# Editing a minibinder against bacterial cyclic pyranopterin monophosphate synthase

The target is bacterial cyclic pyranopterin monophosphate synthase.

Target sequence: MDDKKPGILTHVDQDGKASMVDTSAKPASRREARAGAVCTMTPATAKAIRENQIKKGDVLNVARLAGICAAKRTSELIPLCHTIPLEKVSVDFHWLNETSLEIEAQAISIGRTGVEMEALVAASTAALTIYDMCKSSDRELTVNQVRVLSKSGGTRGEFVHSAAESDEPKSNEN

Starting binder sequence: MEELLEEYSRGDFRLELYDDIENDVYKIVAKFGGKPVLTLYFSKSTSLDNVYRYFDIIKRKPEKFKNMKDEFYIEAQ

Modelled complex:
């Protein structure tokens, strides 16, 4: 990420109009980003997802596929993002506790711009897909904590989100 | 060399699952009008049962993939 002075918008030109960032001076390199999202839900919904995961796996597999496909379409959704040929996109899930499911997405490219937007789109679209599949029985399922977890390979070096530090989530015990 | 394990067709949509022996992967290919629109690769550490679950997902909603022209690797964790 190419930082400017605090308070300066990066996608706005000197006339205040929206514009894409010029990356032509940056070196091509391996760029990696990880992003997360959290679904919070009722215990009944969490139980249903876990049982589905054991038997059929359809809920999380659909969400994974949705996230991966969406990452490739990031520039269609976010108008000022560059079109990026992605080398890898993955989406993984882990339970933070009995009712909170973390979605983690990874994006990798060789290029001149970071891939954090692609990772964010993947994680959030996977989370929205889980919401869609559960909404008839859990109207309060909530997608929260959509954020970049880490990125590396840019001119500023590695970034790790403070919430991604090793404060291990624990399962609730009854 | 690849071996066809499963196929499905409806109208101009075709879905094929291969054991791609040369590249040591399972491969799902979705086509519209004979043109590939989506290819998924799975490492052999992925159970074949889970690969069939992805096949079934795509089979149920083929129109969602009609305008894609991409390939992806799906990794089991």
């Amino acid at each position: 990420m190419d930082d400017k002075k605090p308070g300066i918008l990066t996608h706005v030109d000197q006339d205040g109009k929206a514009s894409m960032v010029d990356t032509s001076a940056k070196p091509a390199s391996r760029r990696e980003a990880r992003a997360g999202a959290v679904c919070t839900m009722t215990p009944a919904t969490a139980k249903a997802i876990r049982e589905n995961q054991i038997k059929k796996g359809d809920v999380l597999n659909v969400a994974r596929l949705a996230g991966i496909c969406a990452a490739k379409r990031t520039s269609e959704l976010i108008p000022l993002c560059h079109t990026i040929p992605l080398e890898k996109v993955s989406v993984d899930f882990h339970w933070l506790n009995e009712t909170s499911l973390e979605i983690e997405a990874q994006a990798i490219s060789i290029g001149r711009t970071g891939v954090e937007m692609e990772a964010l789109v993947a994680a959030s679209t996977a989370a929205l897909t889980i919401y869609d599949m559960c909404k008839s029985s859990d109207r309060e399922l909530t997608v929260n904590q959509v954020r970049v977890l880490s990125k590396s390979g840019g001119t500023r070096g590695e970034f790790v989100h403070s919430a991604a530090e090793s404060d291990e989530p624990k399962s609730n015990e009854n | 060399m690849e071996e066809l394990l499963e196929e499905y067709s409806r109208g101009d949509f075709r879905l094929e699952l291969y054991d791609d022996i040369e590249n040591d992967v399972y491969k799902i290919v979705a086509k519209f009008g004979g043109k590939p629109v989506l290819t998924l690769y799975f490492s052999k550490s992925t159970s074949l049962d889970n690969v069939y679950r992805y096949f079934d997902i795509i089979k149920r909603k083929p129109e969602k993939f009609k305008n894609m022209k991409d390939e992806f690797y799906i990794e089991a964790q």

Every structure here is a prediction, and every statement about binding is inferred from those predictions, with nothing measured.

## Step 1: p.Asn50Tyr

Asn50, in the binder's first helix, hydrogen-bonds to target Asn61. What happens if it becomes tyrosine?

The variant scores below the starting design and has no reliable pose. A bulky ring probably cannot reproduce the short amide's hydrogen bond. The start remains the current lead.

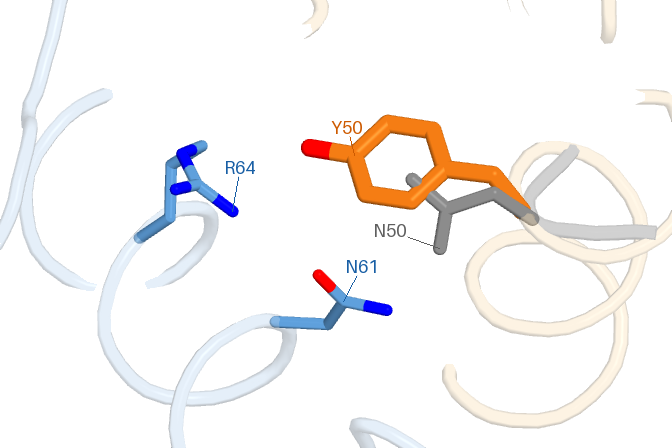
p.Asn50Tyr laid onto the earlier pose near target Asn61 and Arg64, with the old side chain gray, the new one orange and target residues blue. In every panel, a dashed line is a polar contact in that particular model; the description keeps to bonds found in a majority of the models.

## Step 2: p.Asp70Glu + p.Phe72Leu

On the binder's fifth strand, Asp70 forms a salt bridge with target Lys72, while Phe72 lies against target Ile68, Cys69 and Lys72. How do a longer acid and a smaller hydrophobic residue fare?

Predicted affinity is about unchanged, and neither edit is kept. Glu70 preserves the bridge, and Leu72 still meets Ile68 and Lys72, though not Cys69. Retaining the charge and most of the packing seems to suffice.

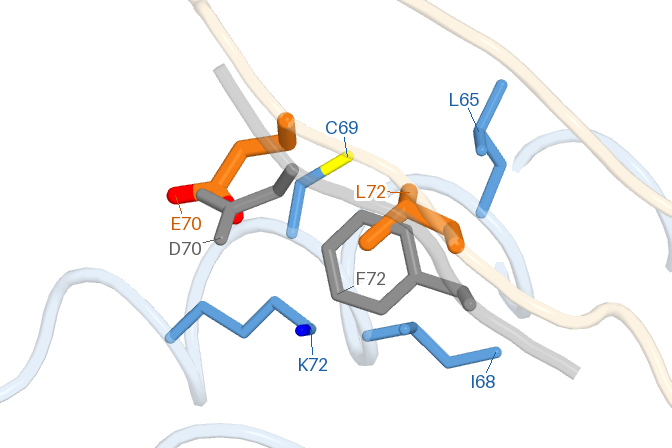
p.Asp70Glu + p.Phe72Leu beside target Leu65, Ile68, Cys69 and Lys72.

## Step 3: p.Arg14Lys

Arg14, on the binder's second strand, has no consistent contact with the target. What does lysine do here?

It scores about level with the current lead and is not adopted. A charge-preserving swap away from the interface would be expected to matter little, although the contacts do not explain why this variant's pose is uncertain.

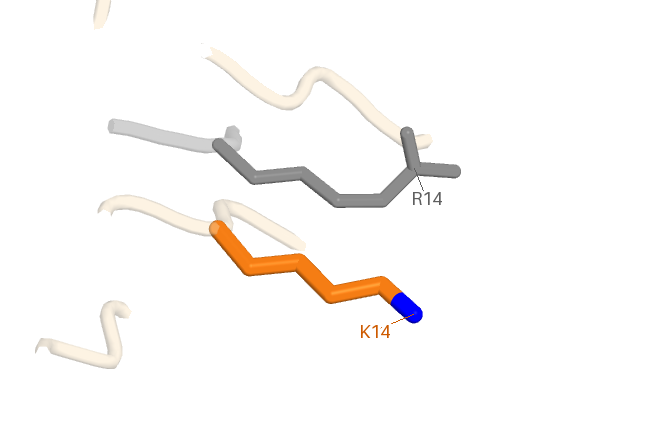
p.Arg14Lys, with no target residue close enough to draw.

## Step 4: p.Leu40Asn + p.Arg60Tyr

Binder Leu40, on the fourth strand, rests against target Leu65. Arg60, in the first helix, pairs with target Asp58 but also sits near the positive Lys56. What follows from replacing both?

The pair is computed to be unfavorable and is dropped. No dependable pose emerges. Putting a polar amide against a leucine is a plausible cost, but its effect cannot be separated from that of Tyr60.

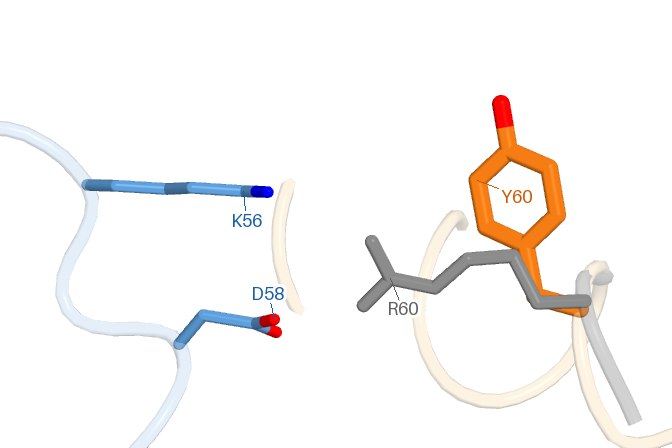
p.Arg60Tyr laid onto the earlier pose near target Lys56 and Asp58.

## Step 5: p.Arg60Ala + p.Glu75Lys

Binder Arg60 lies near target Asp58 and Lys56, and Glu75, in the binder's closing loop, forms a salt bridge with target Lys88. What if one charge is removed and the other reversed?

The variant roughly ties the current lead, which stays. Its pose is uncertain. Relief of repulsion at position 60 might offset the loss of the bridge at 75, or both edits might matter little.

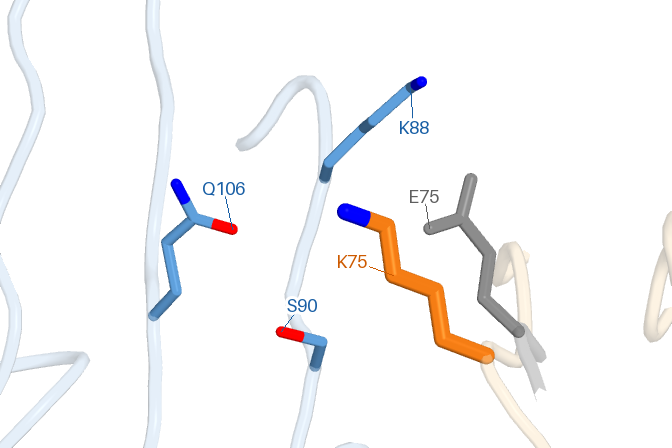
p.Glu75Lys near target Lys88, Ser90 and Gln106.

## Step 6: p.Glu75Gly

What if binder Glu75, the partner of target Lys88, is reduced to glycine with no other edit?

Predicted affinity is lower, so Glu75 stays. The model cannot place the variant with confidence. Glycine cannot make the salt bridge, but lysine was tolerated in step 5 alongside another edit, so a looser backbone may be part of the cost.

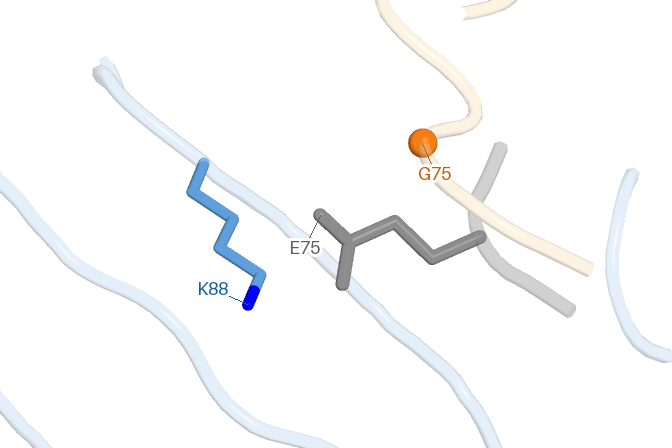
p.Glu75Gly near target Lys88.

## Step 7: p.Arg60Met

Binder Arg60 is attracted by target Asp58 and repelled by target Lys56. How does an uncharged methionine compare?

It outperforms the start in silico, and this variant becomes the current lead. Met60 makes no persistent target contact, while binder Met68 gains one with target Arg73. Removing a positive charge near Lys56 may be worth more than the lost bridge. Alanine and tyrosine also removed it, but their companion edits could have masked a benefit.

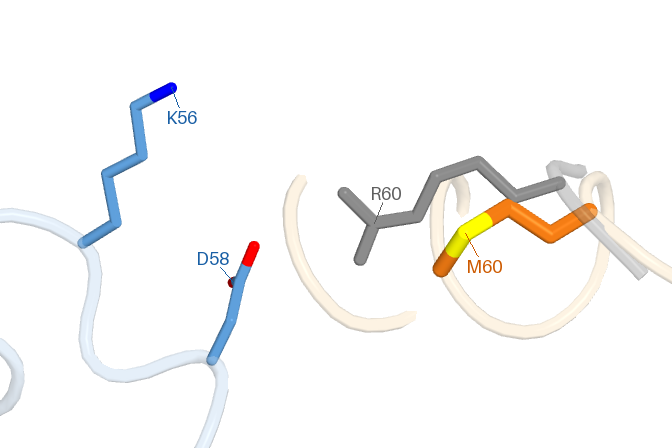
p.Arg60Met near target Lys56 and Asp58.

## Step 8: p.Arg53Ser

Arg53, in the binder's first helix, lies against target Lys56, bringing two positive charges together. What does a small serine do?

Predicted affinity is far higher, and the edit is carried forward. Ser53 hydrogen-bonds to target Asn61. Binder Asp56 now meets target Lys56 and binder Phe72 reaches target Val89, while the contact between binder Met68 and target Arg73 lapses. Removing bulk and repulsion probably lets the helix settle with its hydroxyl in bonding range.

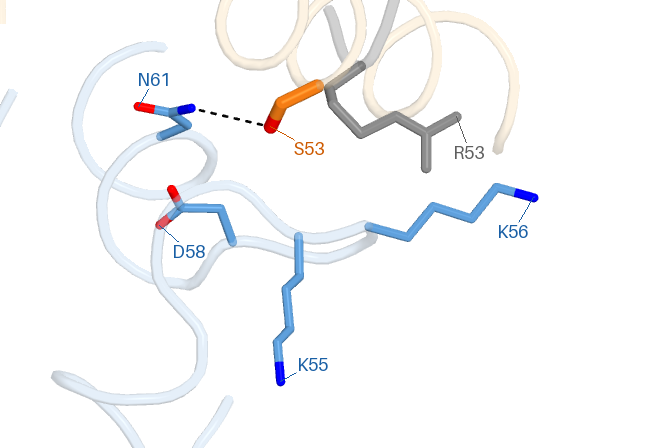
p.Arg53Ser among target Lys55, Lys56, Asp58 and Asn61.

## Step 9: p.Phe65Ile

Phe65, in the binder's second helix, sits against target Leu65. How does another hydrophobic residue, isoleucine, compare?

The variant is inferior by the score and is set aside. Ile65 loses regular contact with the target, although binder Gln77 gains a hydrogen bond to target Asp92. The shorter, branched side chain seems to lack the ring's reach.

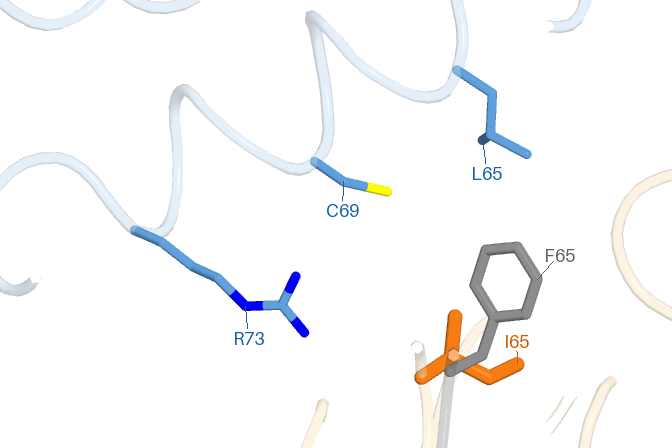
p.Phe65Ile near target Leu65, Cys69 and Arg73.

## Step 10: p.Asp56Glu + p.Phe65Lys

Binder Asp56, in the first helix, touches target Lys56, and binder Phe65 touches target Leu65. What comes of lengthening the acid and exchanging the ring for lysine?

This combination scores far below the current lead and is discarded. It yields no trustworthy pose. A charge beside Leu65 is the likelier problem, given step 9's sensitivity at that position, but Glu56 is never tested alone.

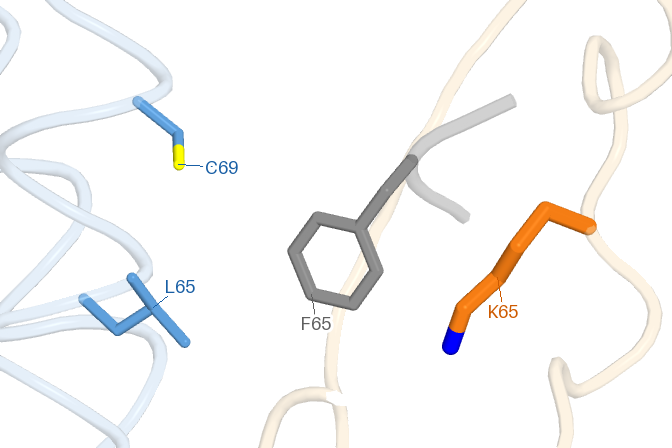
p.Phe65Lys laid onto the earlier pose near target Leu65 and Cys69.

## Step 11: p.Ser53Thr + p.Ala76Leu

Binder Ser53 hydrogen-bonds to target Asn61, while Ala76, in the closing loop, has no regular partner. What does enlarging both do?

The pair is computed to be strongly unfavorable, so the current lead stands. Thr53 only grazes Asn61, Leu76 leans on target Arg64, and binder Phe72 loses target Val89. Threonine's extra methyl may misalign the hydroxyl, or Leu76 may displace the preceding strand.

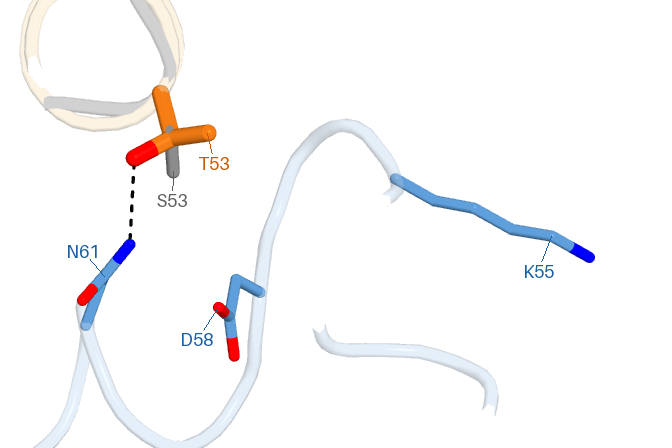
p.Ser53Thr near target Lys55, Asp58 and Asn61.

## Step 12: p.Ser53Arg + p.Gln77Arg

Binder Ser53 bonds to target Asn61, and the terminal Gln77 lightly brushes target Arg64. How do arginines at both positions fare?

They underperform by a wide margin in silico and are not kept. The pose shifts: Arg53 forms a salt bridge with target Asp58, and Arg77 skims target Asp92 and the target's C-terminal tail. Binder Phe65 gains target Cys69, but binder Asp56 loses target Lys56. Undoing step 8 probably explains much of the drop, though Arg77 may contribute.

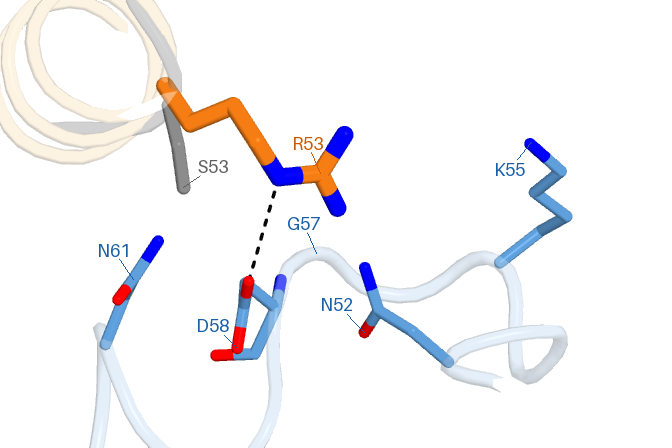
p.Ser53Arg near target Lys55, Asp58 and Asn61.

## Step 13: p.Tyr54Phe + p.Asp70Lys

Tyr54, in the binder's first helix, lies against target Asn61 and hydrogen-bonds to both it and Arg64. Binder Asp70 pairs with target Lys72. What happens when the hydroxyl goes and the charge flips?

Predicted affinity is much lower, and both edits are dropped. The pose is unresolved. Phenylalanine has no side-chain group for those hydrogen bonds, and Lys70 would face a like charge, so either edit could be responsible.

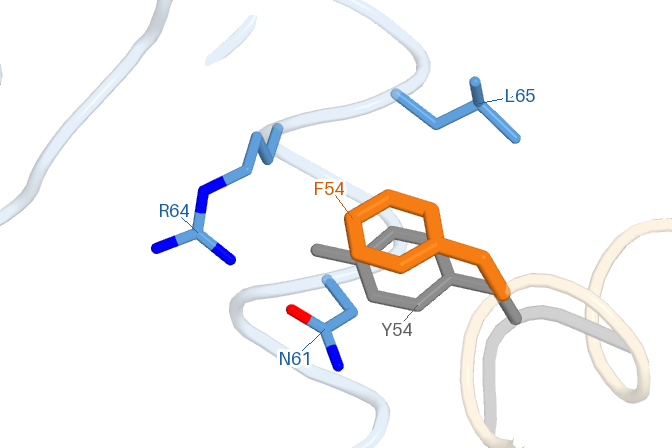
p.Tyr54Phe near target Asn61, Arg64 and Leu65.

## Step 14: p.Phe65Tyr + p.Tyr73Trp

Binder Phe65 rests on target Leu65, whereas Tyr73, on the fifth strand, makes no lasting target contact. What do two larger aromatic residues bring?

The variant is superior by the score and becomes the current lead, with both edits retained. Tyr65 keeps the Leu65 contact, and Trp73 still has no regular partner on the target. The contacts do not explain the gain, and neither edit can be credited alone.

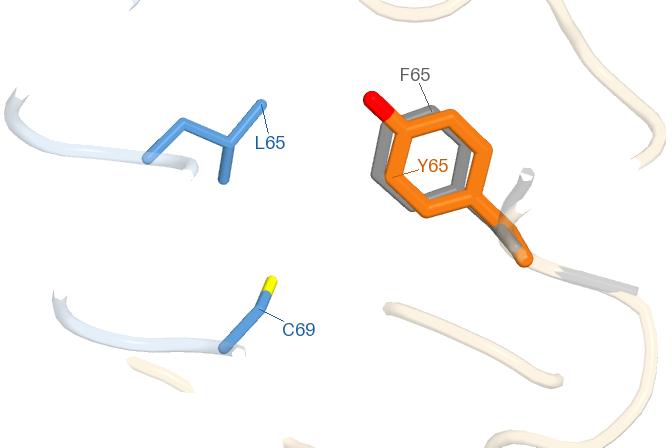
p.Phe65Tyr near target Leu65 and Cys69.

## Step 15: p.Ile74Gln

Ile74, on the binder's fifth strand, makes only glancing contact with target Arg64 and Ile68. What does glutamine do in its place?

The variant scores far below the current lead, so isoleucine stays. No convincing pose is found. Ile74 may shield the hydrophobic surface around Ile68 or stiffen its own strand, as β-branched residues often do; light contact need not mean a dispensable residue.

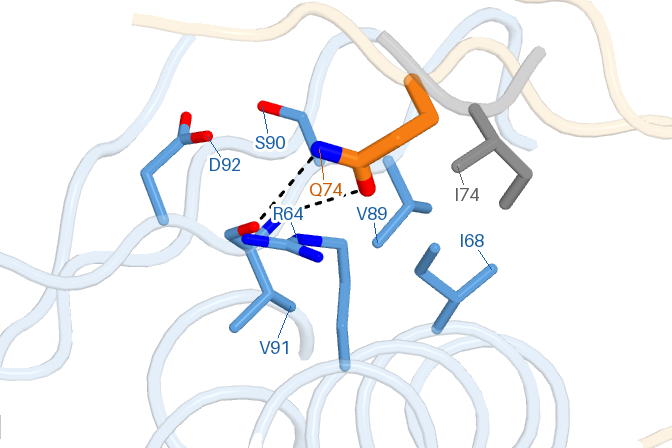
p.Ile74Gln near target Arg64, Ile68, Val89 and Asp92.

## Step 16: p.Asn50Tyr

Binder Asn50 still hydrogen-bonds to target Asn61. How does tyrosine fare in the present background?

As in step 1, the edit is computed to be unfavorable and is left behind. This time the contacts are visible: Tyr50 lies against Asn61 and hydrogen-bonds to target Arg64, while binder Tyr54 gains target Leu65. These additions apparently fail to repay the lost hydrogen bond to Asn61.

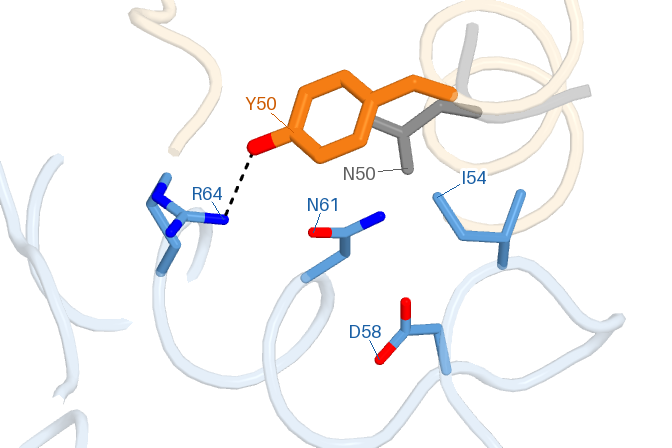
p.Asn50Tyr near target Ile54, Asp58, Asn61 and Arg64.

## Step 17: p.Tyr65Asn

Binder Tyr65 lies against target Leu65. What happens with a small, polar asparagine there?

Predicted affinity is far lower, and tyrosine is retained. Asn65 does not hold contact with the target, although binder Ser53 adds a hydrogen bond to target Asp58. Together with the isoleucine and lysine variants, this suggests that the position needs an aromatic ring.

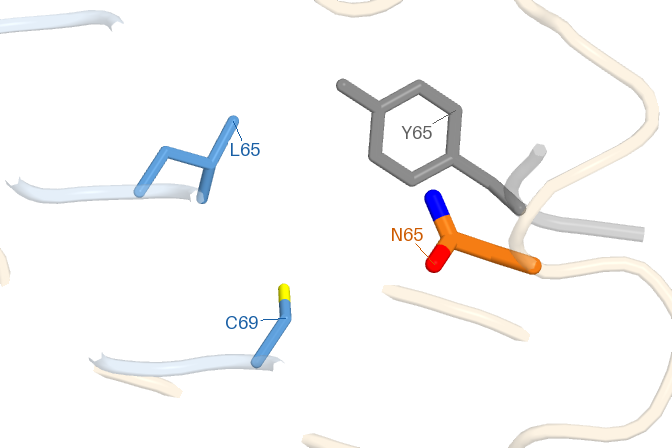
p.Tyr65Asn near target Leu65 and Cys69.

## Step 18: p.Met68Tyr

Met68, in the binder loop before the fifth strand, touches target Cys69. How does tyrosine compare?

It scores above the current lead and is kept. Tyr68 maintains the Cys69 contact and also reaches target Arg73. A flat ring can lie along an arginine side chain and interact with its positive charge, which plausibly accounts for the gain.

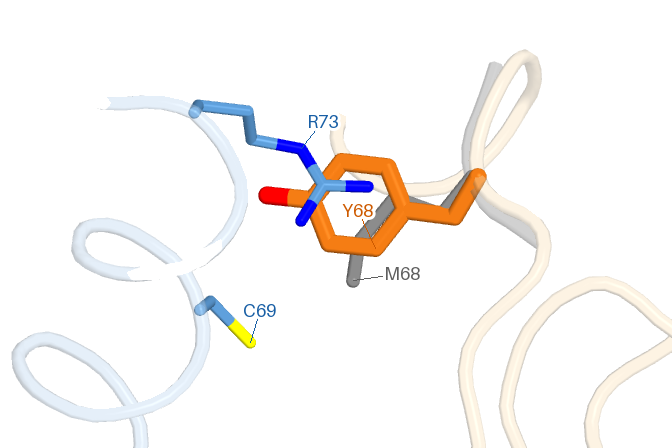
p.Met68Tyr beside target Cys69 and Arg73.

## The resulting design

The best design overall is that of step 18, carrying p.Arg53Ser + p.Arg60Met + p.Phe65Tyr + p.Met68Tyr + p.Tyr73Trp. Its predicted affinity is far higher than the start's, and its interface is modelled with confidence.

Final binder sequence: MEELLEEYSRGDFRLELYDDIENDVYKIVAKFGGKPVLTLYFSKSTSLDNVYSYFDIIKMKPEKYKNYKDEFWIEAQ

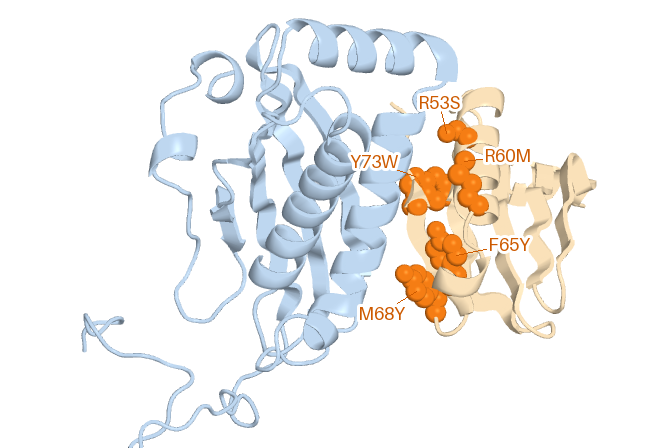
The whole final complex, with the target pale blue, the binder pale orange and side chains that differ from the start as orange spheres.

## What this target wants from a binder

Around target Asn61, the predictions favor well-placed hydrogen bonding from binder Asn50, Ser53 and Tyr54. In the final model, Ser53 also bonds to target Asp58, and Tyr54 to target Arg64. Near target Lys56, they favor uncharged residues at binder positions 53 and 60, with Asp56 supplying a salt bridge.

Along target Val62, Leu65, Ile68, Cys69 and Val89, the modelled packing comes from binder Leu40, Ile57, Tyr68 and Phe72, with Tyr68 extending to target Arg73. An aromatic residue at binder position 65 and isoleucine at 74 are also favored, although neither is among the final model's firm contacts.

The target's other positive charges are met by acids: binder Asp70 pairs with Lys72 and Arg73, and binder Glu75 with Lys88, though the evidence that Glu75's charge matters is mixed.

The predictions argue against arginine near target Lys56, tyrosine at binder position 50, nonaromatic residues at 65, glutamine at 74 and glycine at 75. More tentatively, because these edits came in pairs, they discourage making binder position 40 polar, enlarging Ser53 even to threonine, removing the Tyr54 hydroxyl or reversing the charge at 70.